A tryptophan on a β-strand marks this site on a bacterial DUF3024 domain-containing protein, alongside an arginine, neighbouring loops and part of a helix. The binder is an antibody Fv, with heavy and light variable domains called VH and VL.

Target sequence: MAFSEIELKRIEKEVGDFCEKRSPVEIRDKLSFQYRIKAHDVIIYTRRPRWDNPKEWMESDMAKIKYVRTSNMWQLFWQRANGKWFSYEPFPHSKNLKSIIEEIEADQYGCFFG

Starting design: VH: EVQLEESGPELVRPGTSVKISCKASGYDFTDHMLGWVKQRPGHGFEWIGDIYPAPGGATNNEKFRGKAILTADTSSSTAYMQLSSLTSEDSAVYFCARFPTVYYDNDYWGQGTSVTVSS VL: DIVLTQAAFSNPVTLGASASISCRSSKSPVDSDGVISLYWYLQKPGQSPQLLIYQASDHLSGAPDRFSGSGSGTDFTLRISRVEAEDVGVYYCAQKVRVRFTFGGGTKLEIK

Every structure and binding effect described here is computed, and however believable, none has been measured. Numbering runs sequentially along each chain, without a standard antibody scheme. Binder residues carry VH or VL, and all others belong to the target.

In the starting model, CDR-H1 meets the target's R80 and E89, and CDR-H2 lies against W78, P90, Y109 and C111. CDR-H3 reaches P92 and H93, while the VL loops add contacts that include S94, K95 and E103. Each candidate makes one or two swaps in the working design, the best found so far, and is compared with it.

## Glutamate and threonine in CDR-H2

What happens when VH Y52E and VH G57T are made together? The pair is predicted to destabilize the complex greatly, and the starting design stays.

VH Y52 hydrogen-bonds to W78 and packs against W78, P90, Y109 and C111, whereas VH G57 only grazes Y109. The candidate has no reliable pose, so its new contacts are unknown. Replacing a broad ring with a charged carboxylate in such nonpolar company is a plausible cause, but the threonine could also contribute.

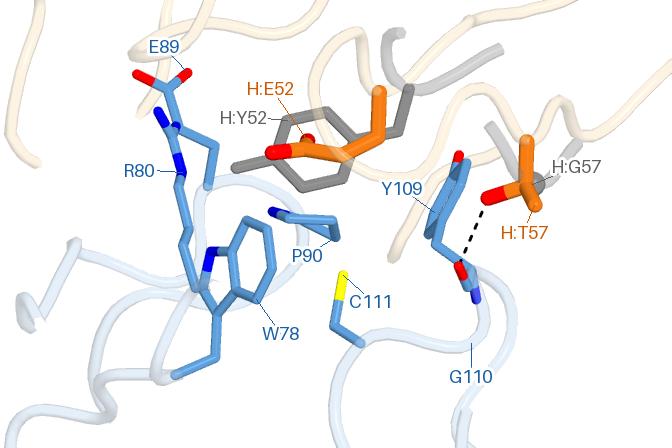
VH Y52E and VH G57T near target W78, P90, Y109 and C111, with old side chains in gray, new ones in orange and target residues in blue. These views use one predicted model apiece and draw its polar contacts as dashes; a bond that most other predictions lack is treated as absent in the text.

## Phenylalanine in CDR-H3

Does VH Y103F, which removes just a hydroxyl, make a difference? The predicted effect is about neutral, and the swap is not kept.

The tyrosine rests against P92 and H93, and the phenylalanine touches the same pair more faintly. Neither the hydroxyl nor the closer packing appears to count for much in this setting.

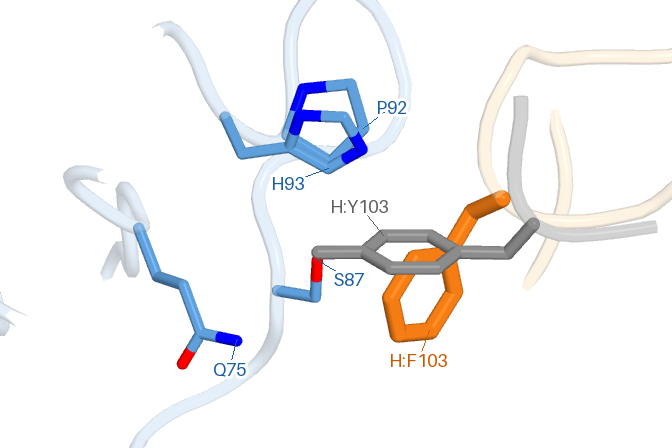
VH Y103F with target S87, P92 and H93.

## Arginine in CDR-H1, proline in CDR-L3

How does the design respond to VH M33R with VL V99P? The predicted effect is strongly negative, so neither is carried forward.

Both original side chains pack against P90 and Y109, and the backbone of VH M33 hydrogen-bonds to E89. No dependable pose emerges after the swaps. Arginine brings a charge to a nonpolar patch, and proline restricts a loop's backbone, so either could be responsible.

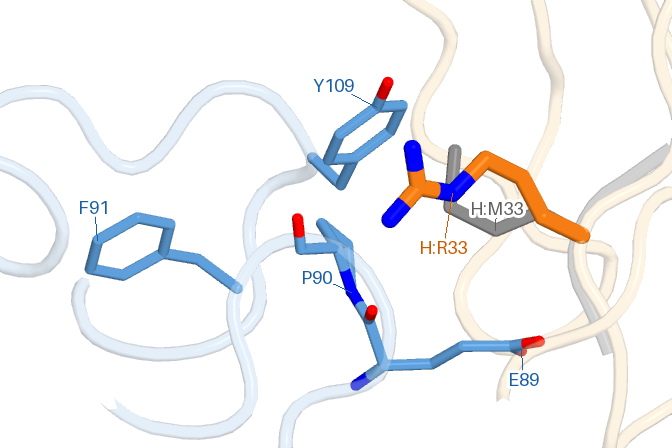
VH M33R, laid onto the earlier design's pose, with target E89, P90, F91 and Y109.

## Isoleucine in CDR-H1

What does VH T30I do? Predicted stability is essentially unchanged, and the threonine stays.

A hydrogen bond to R80 gives way to packing against the same arginine, and VH Y52 gains a contact with E89. Arginine has a hydrocarbon stem as well as a charged tip, which may explain why polar and nonpolar neighbours serve about equally.

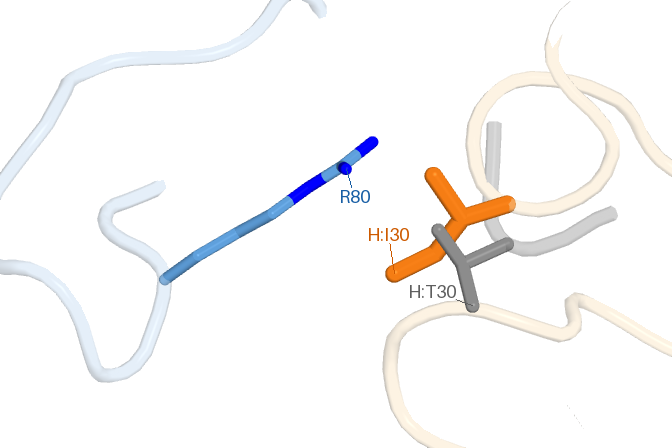
VH T30I beside target R80.

## Leucine in CDR-H1

Is VH M33L more than an even exchange of nonpolar side chains? It is predicted to stabilize the complex, and this candidate becomes the working design.

Leucine keeps the packing against P90 and Y109, although the backbone hydrogen bond to E89 disappears. The contacts alone do not explain the gain. One possibility is that a shorter, branched side chain gives up less freedom than methionine when it settles against those rings.

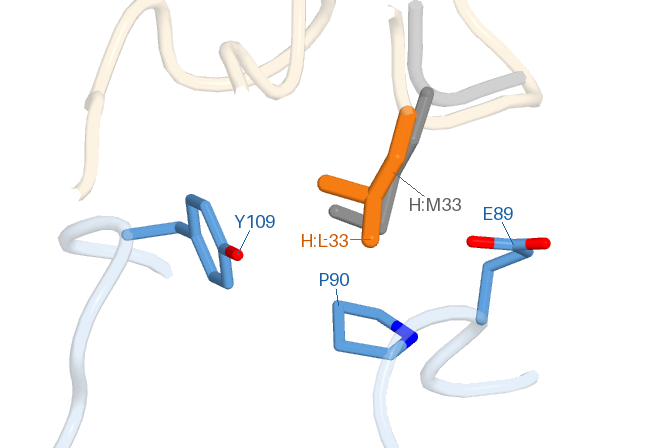
VH M33L with target E89, P90 and Y109.

## An asparagine in each chain

What follows from VH D50N together with VL S32N? A large destabilization is predicted, and the working design keeps its aspartate and serine.

VH D50, in CDR-H2, packs against Y109, and VL S32, in CDR-L1, hydrogen-bonds to S99 on the target's helix. The candidate cannot be placed with confidence. One swap removes a charge and the other enlarges a small polar residue, and this result cannot separate them.

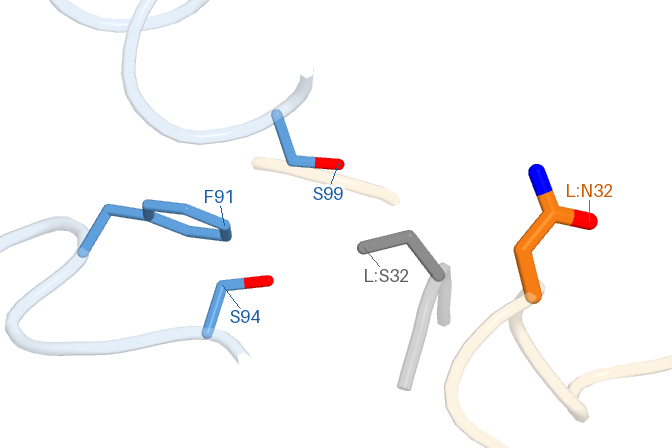
VL S32N, superimposed on the earlier design's pose, near target F91, S94 and S99.

## Phenylalanines in CDR-H2

Where do VH Y52F and VH G57F leave the design? Their combined predicted effect is close to nil, so the working design stands.

VH F52 loses the hydrogen bond to W78 but keeps the tyrosine's packing partners and adds Y88. VH F57 lies against Y109 and G110, where glycine hardly made contact. The ring at VH 52 may matter more than its hydroxyl, though new packing at VH 57 could be masking a loss.

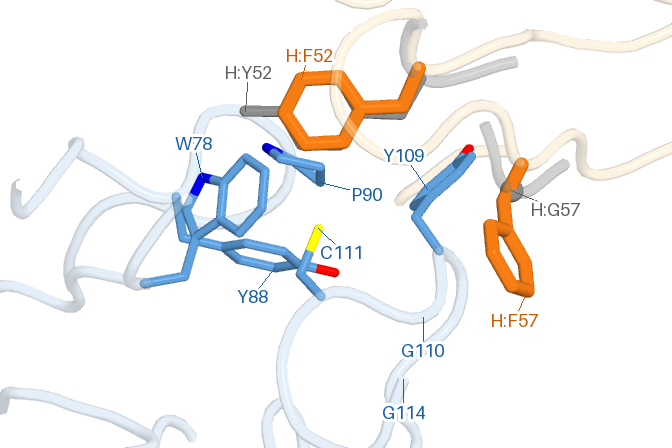
VH Y52F and VH G57F among target W78, Y88, P90, Y109, G110 and C111.

## Methionine in CDR-H2

How does VH D50M fare? It is predicted to destabilize the complex severely and is set aside.

Methionine packs against Y109 just as aspartate did. Elsewhere, VH A54 loses its packing with R80, and VL D33 its packing with K95, which hardly accounts for so large a drop. Since the candidate with asparagine here also fared badly, the carboxylate may help organize the binder's own loops. A nonpolar side chain is not automatically the better neighbour for an aromatic ring.

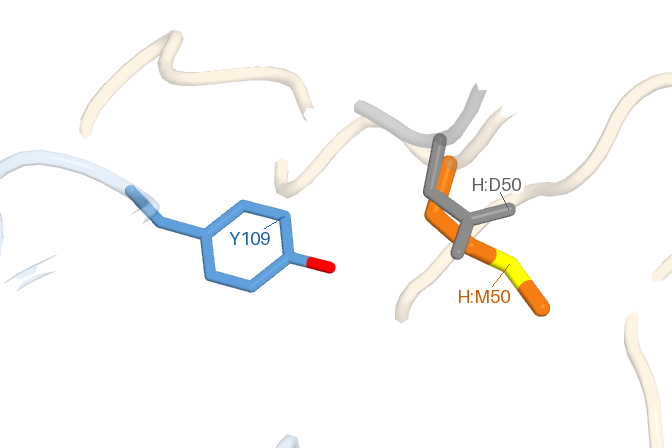
VH D50M next to target Y109.

## Tryptophan and leucine in VL

What comes of pairing VL D33W with VL V99L? The predicted effect is sharply negative, and both are dropped.

VL D33, in CDR-L1, packs against S94 and K95 and hydrogen-bonds to S94 and the K95 backbone. VL V99 packs against Y109. The candidate yields no trustworthy pose. Tryptophan is bulky and cannot accept hydrogen bonds as a carboxylate does, making it a likely culprit, but leucine's extra size remains a possible factor.

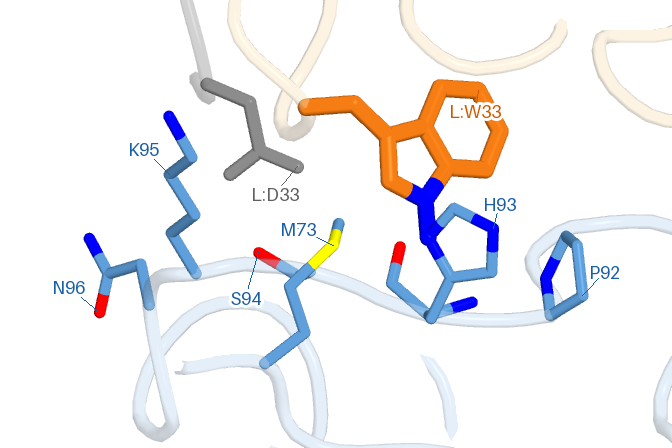
VL D33W near target H93, S94, K95 and N96.

## Changes in CDR-H3 and CDR-L3

What is the effect of VH Y103N combined with VL R98D? Predicted stability hardly moves, and the working design is retained.

Asparagine keeps the contact with P92 but loses H93. The charge reversal removes the salt bridge from VL R98 to E103, leaving the aspartate without a consistent partner on the target. Unless the swaps offset each other, neither that bridge nor the ring at VH 103 is essential here. Exposed salt bridges often contribute little because water competes for both charges.

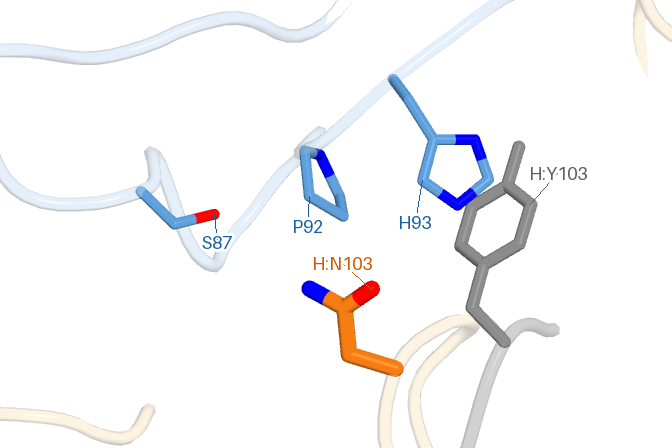
VH Y103N with target S87, P92 and H93, the old binder laid onto the new pose.

## Valine in CDR-H1, phenylalanine in CDR-H3

What if VH L33V is joined by VH Y103F? The predicted effect is positive, and both swaps enter the working design.

VH V33 keeps the packing with Y109, eases away from P90 and regains the backbone hydrogen bond to E89. VH F103 adds F91 to the contacts with P92 and H93. Next door, VH Y104 now packs against E89 and P92, while VH T59 loses its packing with Y109.

CDR-H3 seems to sit more fully against the target's loop. VH Y103F alone was neutral in the starting design, so the gain may come from valine or from the combination, but valine is never tested alone.

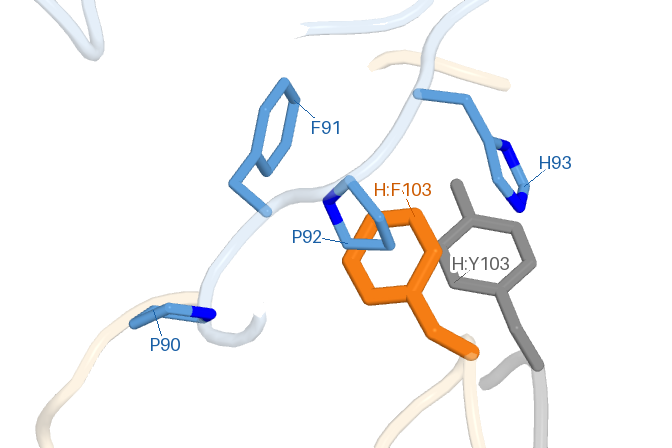
VH Y103F with target P90, F91, P92 and H93.

## Glutamate in CDR-H1, tyrosine in CDR-H2

How do VH T30E and VH A58Y turn out? Together they are predicted to stabilize the complex, and the working design takes on both.

At VH 30, the hydrogen bond to R80 becomes a salt bridge. VH Y58 only brushes Q108 and Y109, as the alanine did. Its neighbour VH T59 recovers packing with Y109 and loses a hydrogen bond to the Q108 backbone.

Charge pairing is an appealing explanation, since threonine and isoleucine, both uncharged, performed alike at VH 30. The tyrosine may also act by adjusting its loop, so the credit stays with the pair.

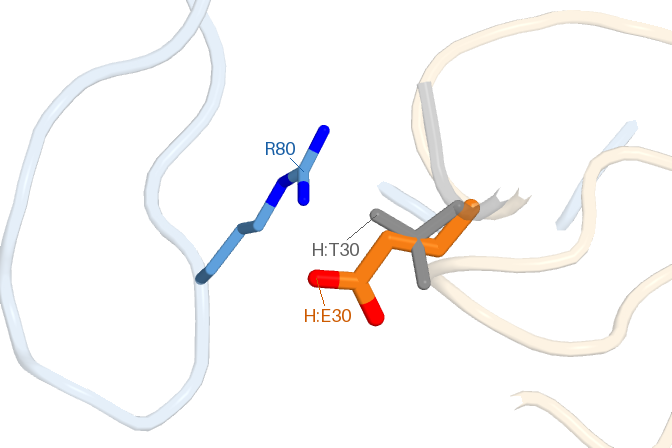
VH T30E beside target R80.

## Leucines in CDR-H2 and CDR-H3

What do VH P55L and VH Y104L bring? The complex is predicted to be much less stable, and neither swap is adopted.

VH P55 packs against W78 and C111, whereas leucine leaves W78 for G110 and C111. VH L104 makes no lasting target contact in place of the tyrosine's packing with E89 and P92. VH Y52 also loses touch with Y88. Leucine offers neither proline's rigidity nor tyrosine's flat face, and either loss could matter.

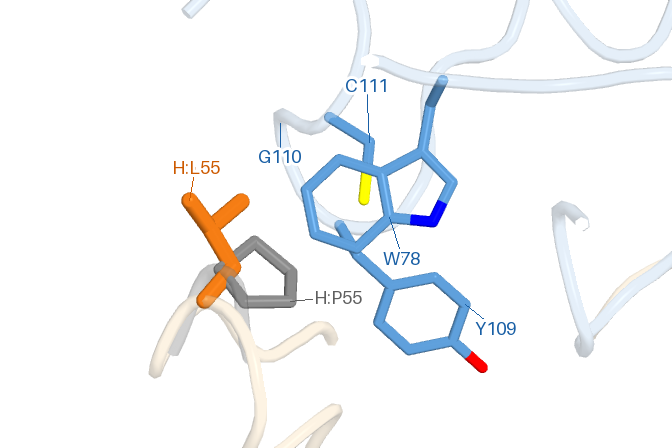
VH P55L with target W78, Y109, G110 and C111.

## Valine in CDR-H2, aspartate in CDR-L3

What results from VH Y52V with VL R98D? The predicted effect is heavily negative, leaving the working design as it is.

VH Y52 hydrogen-bonds to W78 and spans W78, Y88, E89, P90, Y109 and C111, while VL R98 pairs with E103. No convincing pose is found for the candidate. VL R98D was tolerated in an earlier pairing, so suspicion falls mainly on valine, which is probably too small to cover that surface.

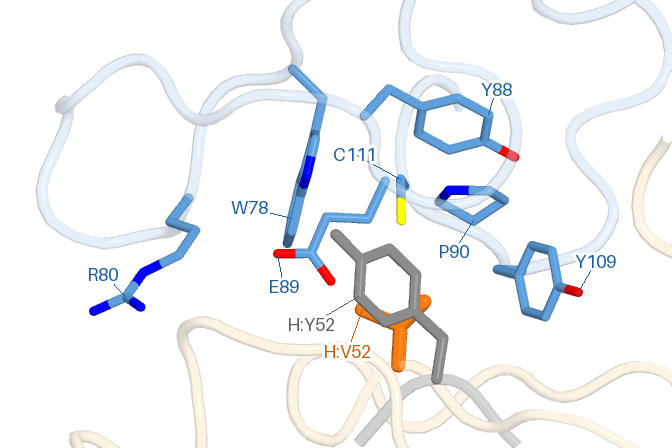
VH Y52V among target W78, Y88, E89, P90, Y109 and C111.

## What the predictions favor

The best design overall carries VH T30E, M33V, A58Y and Y103F, with VL unchanged. It is predicted to form a far more stable complex than the starting design, and its interface is modelled with confidence.

Final design: VH: EVQLEESGPELVRPGTSVKISCKASGYDFEDHVLGWVKQRPGHGFEWIGDIYPAPGGYTNNEKFRGKAILTADTSSSTAYMQLSSLTSEDSAVYFCARFPTVFYDNDYWGQGTSVTVSS VL: DIVLTQAAFSNPVTLGASASISCRSSKSPVDSDGVISLYWYLQKPGQSPQLLIYQASDHLSGAPDRFSGSGSGTDFTLRISRVEAEDVGVYYCAQKVRVRFTFGGGTKLEIK

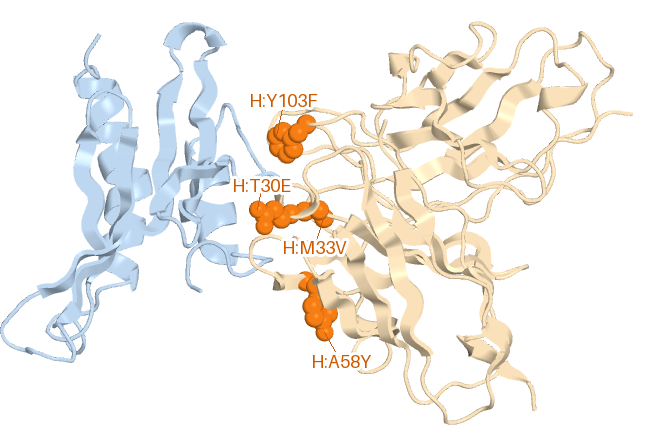
The whole final complex, with the target in pale blue, the binder in pale orange and side chains that differ from the start as orange spheres.

The predictions favor nonpolar cover for the target's W78, P90, Y109 and C111: an aromatic ring at VH 52, a compact branched residue at VH 33 and proline at VH 55. Phenylalanine and tyrosine at VH 103 and 104 lie along the loop from E89 to H93, with VH 103 appearing the more tolerant.

Around this patch, the favored design offers acidic side chains to R80 from VH 30 and 31, and hydrogen bonds to E89 from VH H32 and the VH V33 backbone. Small polar residues at VL 32 and 33 meet S99, S94 and K95. Aspartate is preferred at VH 50, while the VL R98 bridge to E103 looks dispensable.

Methionine at VH 50 is the clearest thing to avoid. On the less certain evidence of paired swaps, the predictions also discourage a small or charged residue at VH 52, arginine at VH 33, added bulk at VL 32 or 33, replacing VL V99, and leucines at VH 55 and 104.